The target is a NAT_SF domain containing protein from an uncultured Caudovirales phage: MRLKKIFSFGNILDRETYEQLKDLDYTNPNFKGCGDEFQFNREWWVMLDQGEIVAYCGSIYSKGICIFNRAWVKKDYRGQGIQRRMIKTRLKAASTFCHIAITYTTLDNFPSANNLINCGFRLYLPEYSYGGHDKLYFQKLL

The starting binder is an antibody Fv: VH: QVQLVQSGAEMKKPGASVKVSCKASGYLLYFDLIHWVRQAPGQGLEWMGWILFLDDKTNYAQKFQDWVTMTRDTSINTAYMELRLRSDDTAVYYCARWSLLSDSGAFLDWGQGTLVTVSS VL: DIQMTQSPSFLSASVGDRVTITCRASQGIRKFLAWYQQKPGKAPKLLIYAASKLHRGVPSRFGGSGSGTEFTLTISSLQPEDFATYYCQQIEYPPFTFGPGTKVEIK

The predicted pose of the binder on its target:
Amino acid sequence: MRLKKIFSFGNILDRETYEQLKDLDYTNPNFKGCGDEFQFNREWWVMLDQGEIVAYCGSIYSKGICIFNRAWVKKDYRGQGIQRRMIKTRLKAASTFCHIAITYTTLDNFPSANNLINCGFRLYLPEYSYGGHDKLYFQKLL
Amino acid sequence: QVQLVQSGAEMKKPGASVKVSCKASGYLLYFDLIHWVRQAPGQGLEWMGWILFLDDKTNYAQKFQDWVTMTRDTSINTAYMELRLRSDDTAVYYCARWSLLSDSGAFLDWGQGTLVTVSS
Amino acid sequence: DIQMTQSPSFLSASVGDRVTITCRASQGIRKFLAWYQQKPGKAPKLLIYAASKLHRGVPSRFGGSGSGTEFTLTISSLQPEDFATYYCQQIEYPPFTFGPGTKVEIK
Repeated sequence: MRLKKIFSFGNILDRETYEQLKDLDYTNPNFKGCGDEFQFNREWWVMLDQGEIVAYCGSIYSKGICIFNRAWVKKDYRGQGIQRRMIKTRLKAASTFCHIAITYTTLDNFPSANNLINCGFRLYLPEYSYGGHDKLYFQKLL
Repeated sequence: QVQLVQSGAEMKKPGASVKVSCKASGYLLYFDLIHWVRQAPGQGLEWMGWILFLDDKTNYAQKFQDWVTMTRDTSINTAYMELRLRSDDTAVYYCARWSLLSDSGAFLDWGQGTLVTVSS
Repeated sequence: DIQMTQSPSFLSASVGDRVTITCRASQGIRKFLAWYQQKPGKAPKLLIYAASKLHRGVPSRFGGSGSGTEFTLTISSLQPEDFATYYCQQIEYPPFTFGPGTKVEIK
């Protein structure tokens, strides 16, 4: 399995990639129901298994801050360390020009919370709940 | 919830422009889209476009592409929609918030609406 | 552009009735569909997103279903405060078009 970077920084993804991401996001319990999401200004990483996208994650960059946003792993590919690989990959990419990474999880997403902690994230209380209420907020100095 | 407050009603003639403001209080719009939606009297809802606060990128419906300009001022947490008016542009103009970072989709919070009346 | 239709355009119902509103898209939109409630002189309020997910604070009598091109909004037991106009909206492909609305009135 291979991790590949994709930019949607104002660019339209090719149709096949876009449709695969939307099909996979459809299985995400946090599916937001906005199809334009994968065209927004994000750096995307996808995990490929024999040409099939089996996981994705995104980063938003602003003023030395990297925000981890949107991550999902296809059900049959869970428990293989893919989430942890995606976190480490985004941290490495961000460390070249960001001083901090931030993100959040839902209160009951223990696997994601544990993966973030194991990658060096720490809980904190943001001044603004940018991900909504009832979330665990994480940060890591880079 | 985020409260969006829009500027007051406007009365204009065809060929004039209107600039409607939409300000959030108690929440920074930095990672949000502000969509603009209008509703002519007795009619349905019509999507006009969005602006992304992060980098001021816009996406306009083709119908409005040559007529609308959406801007924002991050220092006062305010979005703007400026429209060059034609006689059929009488409507209530709404701003609506969609967040890149929230776990809820669609248009979460709406402004109270701004009536723009175009009279010849 | 994706055309959205709703049926019926108008619905007369009594308190306690089960109400079903249908929305159709001119092409497949998966579950990229939202439902809004609007009362006269007020902004729309989000009810349902992702075709079937209730927005925070929306009463459980509201439900949404469907995928692809056909979707339904159901009110299981109509209340006095539910007399309003209901709009669907597709949000898969810009422009993010709305349906024409379904007005629900007292019988």

Numbering is sequential along each chain. Binder residues are marked heavy or light, and all others belong to the target. The site centres on the target loop from P29 to D36, which both chains touch. The light chain also meets a helix bearing E19, K22, D23 and Y26, while the heavy chain covers F40, the strand residues I60, S62 and I67, and the loop around Y128.

All structures and binding outcomes here are computed, and none has been measured.

## Trial 1

Would one expect light R30->M with light R56->Q to bind less well than the starting design, our first incumbent?

Result: Yes, weaker binding is predicted. Light R30 in CDR-L1 forms salt bridges with E19 and D23, and light R56 in CDR-L2 pairs with D134. The variant cannot be placed reliably, but removing both positive charges plausibly leaves these acids without partners.

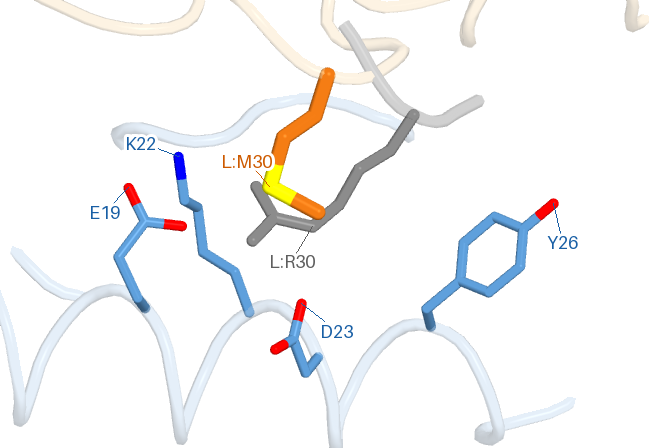
Light R30->M beside target E19, K22, D23 and Y26, with the old side chain gray, the new one orange and target residues blue. Only one of the repeated predictions is pictured each time, with dashes for its possible hydrogen bonds; the text counts only contacts that most of the models share.

## Trial 2

Is the prediction for heavy L28->Y with light L33->K better, worse or a tie?

Result: Worse, by a wide margin. Heavy L28 in CDR-H1 rests against Y128, whereas light L33 in CDR-L1 has no consistent target contact. The new contacts are uncertain. Lysine at a normally inward-facing position may disturb the loop, though the tyrosine could also be responsible.

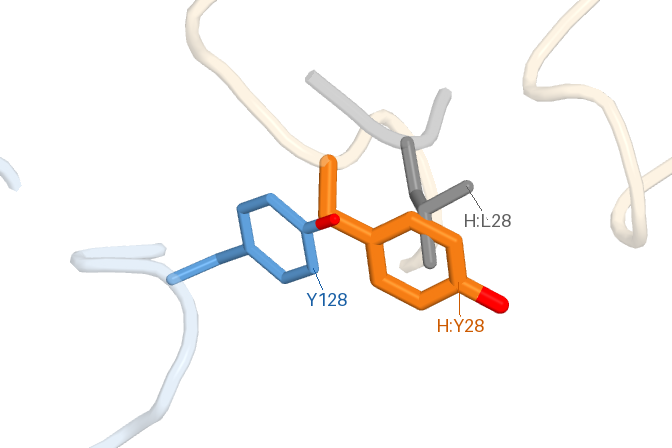
Heavy L28->Y beside target Y128.

## Trial 3

True or false: light A50->P with light P94->F is predicted to cost some binding?

Result: True, predicted binding falls. Light A50 in CDR-L2 lies against F31, and light P94 in CDR-L3 only grazes D36. No dependable pose emerges. Adding one proline and removing another may reshape either loop.

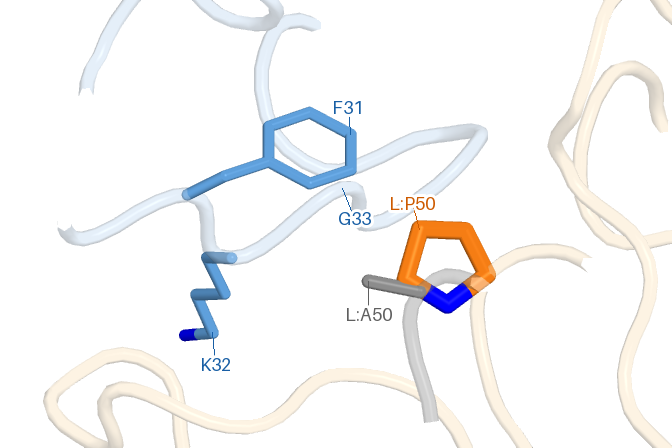
Light A50->P beside target F31, K32 and G33.

## Trial 4

Would one anticipate weaker binding from heavy L100->Q?

Result: No, far better binding is predicted, and this becomes the incumbent. In CDR-H3, heavy L100 touches F40 and makes backbone hydrogen bonds with K32 and N69. Glutamine keeps these, reaches I60 and adds a hydrogen bond to R42. Its longer, polar-tipped side chain seems to suit a spot where nonpolar surface meets a charged residue. Elsewhere, E19 loses both its salt bridge with light R30 and its unfavorable closeness to light E92.

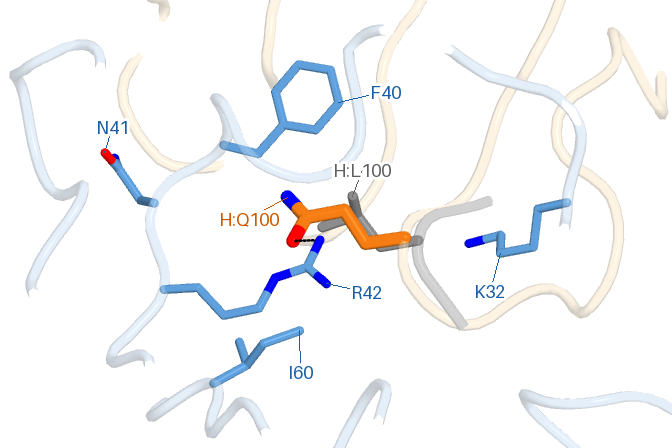
Heavy L100->Q among target K32, F40, R42 and I60.

## Trial 5

Which tag fits the prediction for heavy D103->Y with heavy G105->L: better, worse or tie?

Result: Much worse. In the incumbent's CDR-H3, heavy D103 forms a salt bridge with K135, and heavy G105 bonds backbone to backbone with K32. The variant's placement is unresolved. Losing the charge could matter, as could crowding a glycine position with leucine.

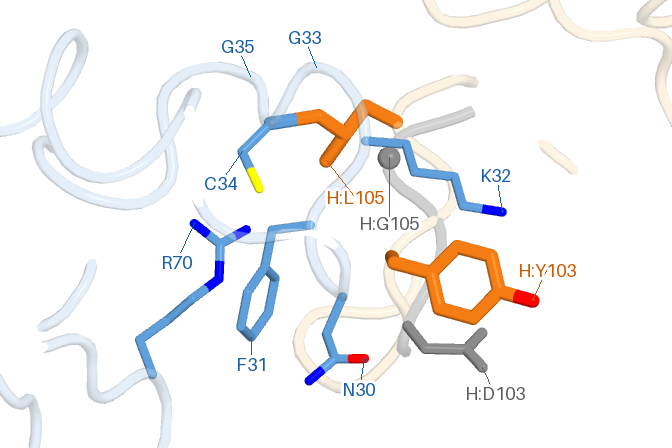
Heavy D103->Y and heavy G105->L beside target N30 to G35 and R70.

## Trial 6

True or false: heavy Y27->N with heavy S104->D lowers predicted binding?

Result: True, and the predicted loss is large. Heavy Y27 in CDR-H1 leans on Y128, a contact the smaller asparagine gives up. Heavy S104 only brushes K32, and aspartate finds no steady partner there. CDR-H3 also loses backbone hydrogen bonds from heavy Q100 to N69 and from heavy G105 to K32. Lost aromatic packing, a disturbed loop or both may be the cause.

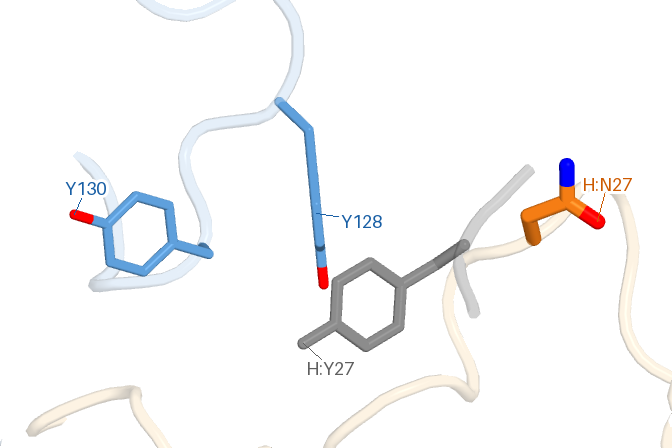
Heavy Y27->N beside target Y128 and Y130.

## Trial 7

Would one expect heavy Y30->F with light R30->H to bind less well than the incumbent?

Result: Yes, far weaker binding is expected. Heavy Y30 in CDR-H1 touches S62. Light R30, although near the like-charged K22, pairs with D23 and lies against Y26. The variant has no trustworthy pose. The shorter, mostly neutral histidine probably cannot keep the salt bridge, but the missing tyrosine hydroxyl may also count.

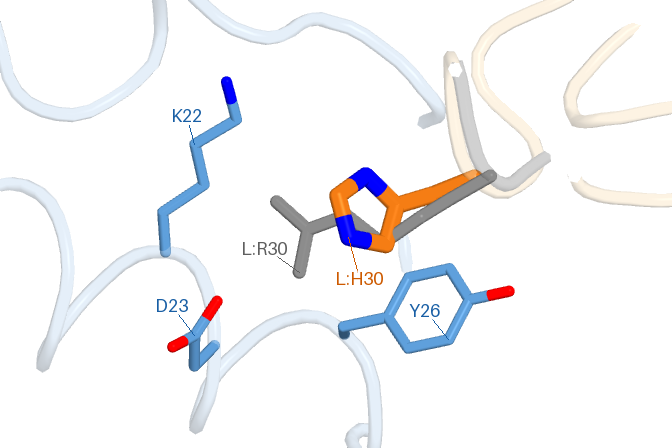
Light R30->H, overlaid on the earlier design's pose, beside target K22, D23 and Y26.

## Trial 8

Better, worse or tie: what is predicted for heavy D55->Y with light F96->Y?

Result: Better, and both substitutions join the incumbent. In CDR-H2, heavy Y55 keeps the aspartate's hydrogen bond to N41 and adds packing against F9 and N41. In CDR-L3, light Y96 still touches D36 and now hydrogen-bonds to it. Both sites appear to welcome a ring with a polar tip, though neither substitution can be credited alone. Meanwhile, light Y93 gains a hydrogen bond to E19, and heavy Q100 loses its bond to R42.

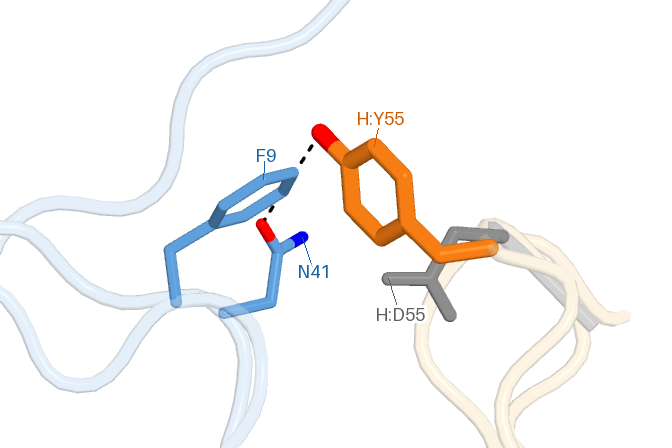
Heavy D55->Y beside target F9 and N41.

## Trial 9

True or false: heavy S104->G with light Y93->F would cost some modelled binding?

Result: True, modelled binding drops sharply. Heavy S104 in CDR-H3 hardly meets K32, while light Y93 in CDR-L3 hydrogen-bonds to E19. The new interface cannot be read with confidence. Phenylalanine lacks the hydroxyl for that bond, and glycine may loosen CDR-H3.

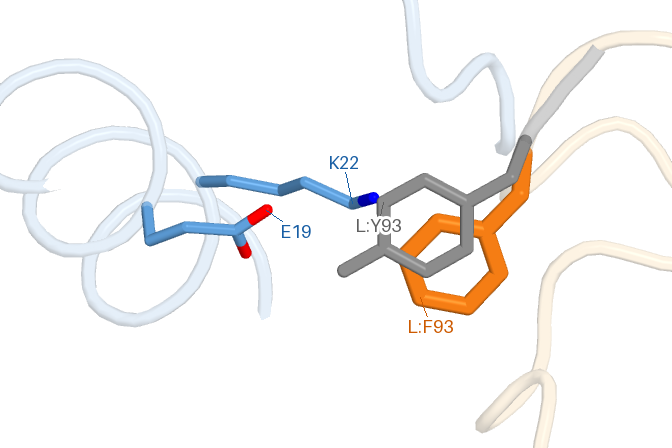
Light Y93->F, overlaid on the earlier design's pose, beside target E19 and K22.

## Trial 10

Would one anticipate weaker binding from heavy F31->Q with heavy Q100->N?

Result: Yes, much weaker binding is predicted. Heavy F31 in CDR-H1 covers I60, S62 and I67, while heavy Q100 touches F40 and I60 and has a backbone hydrogen bond with K32. Neither replacement holds a steady contact. The binder shifts, also losing contacts with Y128, Y130 and K135. This largely nonpolar patch probably needs the ring, the reach of heavy Q100, or both.

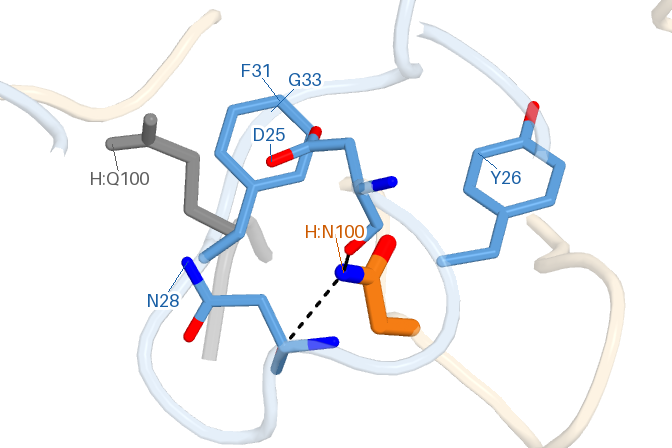
Heavy Q100->N, with the old binder overlaid on the new pose, near target D25, Y26, N28, F31 and G33.

## Trial 11

How should the prediction for heavy L101->I with light K31->R be tagged: better, worse or tie?

Result: Tie, so the incumbent stays. In CDR-H3, isoleucine preserves leucine's packing with I67 and Y130 and its backbone hydrogen bond to Y104. In CDR-L1, arginine keeps lysine's contact with Y26, hydrogen-bonds to it and reaches F31. Such gains may be offset by hydrogen bonds lost from heavy W50 to D36 and from light Y93 to E19.

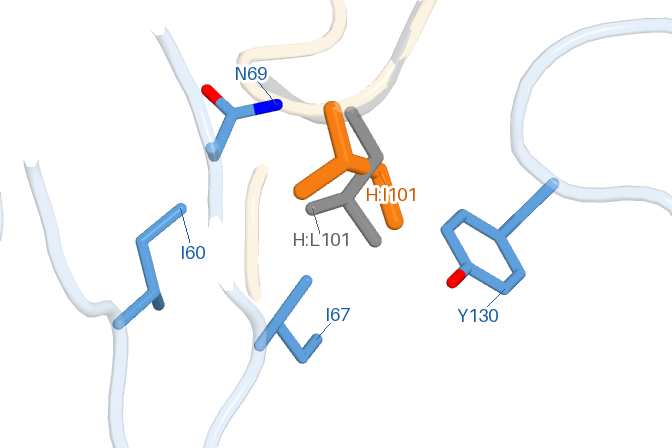
Heavy L101->I among target I60, I67, N69 and Y130.

## Trial 12

True or false: heavy L33->T with light F32->R is expected to give up binding?

Result: True, a large loss is expected. Heavy T33 in CDR-H1 touches F40 just as leucine does. Light F32 in CDR-L1 nestles among K22, Y26, F31 and G33 to G35. Arginine gains a salt bridge with D25, but loses packing with K22, Y26 and G35 and brings its charge close to that of K22. The contacts make the light substitution the likelier cause, without isolating it.

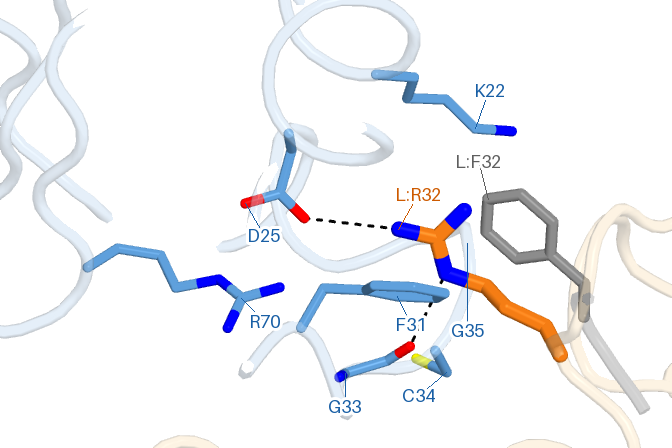
Light F32->R among target K22, D25, F31 and G33 to G35.

## Trial 13

Would one expect heavy W98->R with heavy S102->D to bind less well than the incumbent?

Result: No, better binding is predicted, and both CDR-H3 substitutions are carried forward. Heavy R98 keeps the contact with C34 and trades tryptophan's packing against F40 for a salt bridge with D36. Heavy D102 retains the backbone hydrogen bond to K32 and now touches G131. Neighbors gain backbone hydrogen bonds to K32, G33 and N69, although heavy D103 lets go of K135. The new charge pair and a better-seated loop may both contribute.

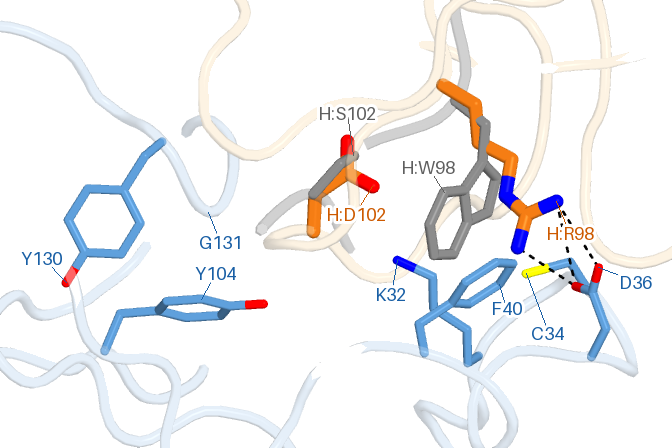
Heavy W98->R and heavy S102->D among target K32, C34, D36, F40 and G131.

## Trial 14

Is heavy R97->W predicted to be better, worse or tied?

Result: Far worse. Heavy R97, at the base of CDR-H3, only skims Y128, and the variant yields no reliable pose. The contacts do not explain the loss, but the arginine may support the loop's shape.

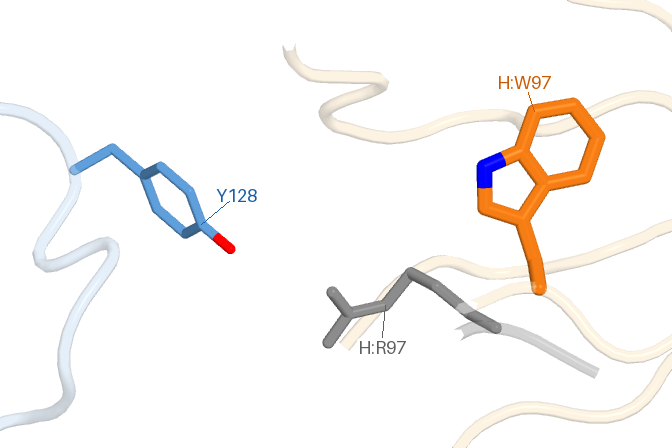
Heavy R97->W beside target Y128.

## Trial 15

True or false: heavy D103->Y alone would cost some predicted binding?

Result: True, predicted binding falls steeply. In this incumbent, heavy D103 forms a salt bridge with R70 and bonds backbone to backbone with G33. Tyrosine exchanges these for packing against N30 and Y104, while heavy S99 and heavy D102 lose their backbone bonds to K32. The small acid apparently anchors CDR-H3 near the target's basic residues, which also fits trial 5.

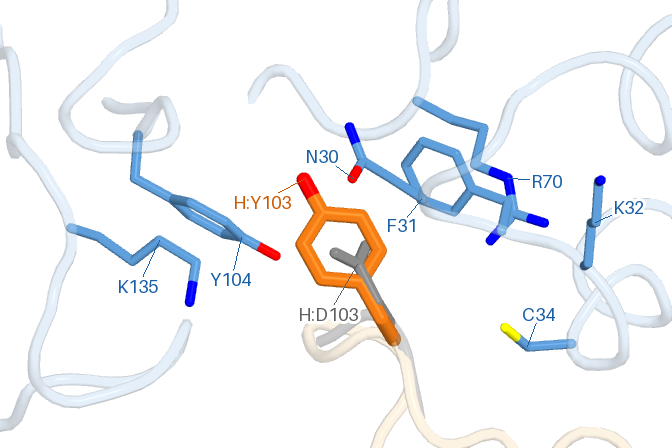
Heavy D103->Y among target N30, K32, R70, Y104 and K135.

## What this target wants

The best design carries heavy D55->Y, heavy W98->R, heavy L100->Q, heavy S102->D and light F96->Y, and is predicted to bind far better than the start: VH: QVQLVQSGAEMKKPGASVKVSCKASGYLLYFDLIHWVRQAPGQGLEWMGWILFLYDKTNYAQKFQDWVTMTRDTSINTAYMELRLRSDDTAVYYCARRSQLDDSGAFLDWGQGTLVTVSS VL: DIQMTQSPSFLSASVGDRVTITCRASQGIRKFLAWYQQKPGKAPKLLIYAASKLHRGVPSRFGGSGSGTEFTLTISSLQPEDFATYYCQQIEYPPYTFGPGTKVEIK

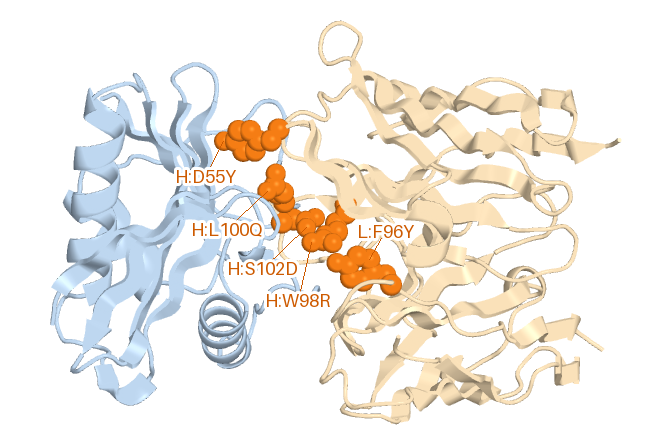
The final complex, with the target pale blue, the binder pale orange and side chains that differ from the start as orange spheres.

The predictions favor a CDR-H3 that makes backbone hydrogen bonds with K32 and G33 and matches nearby charges, with arginine at heavy 98 facing D36 and aspartate at heavy 103 facing R70. Glutamine at heavy 100 is the only gain shown in isolation. Heavy 101 appears to accept leucine or isoleucine against I67 and Y130, and aspartate at heavy 102 is favored together with heavy R98.

Around that loop, they favor aromatic rings: heavy Y27 on Y128, heavy F31 on I60 and I67, and light F32 between the helix and the central loop. Tyrosine suits positions with a polar partner, namely heavy 55 by N41, light 93 by E19 and light 96 by D36. Arginines at light 30 and light 56 complement D23 and D134.

The predictions disfavor a bulky ring at heavy 97 or heavy 103. With less certainty, since these substitutions come in pairs, they also disfavor replacing the rings at heavy 27, heavy 31 or light 32 with polar side chains, neutralizing those light arginines, and adding or removing prolines and glycines in the binding loops.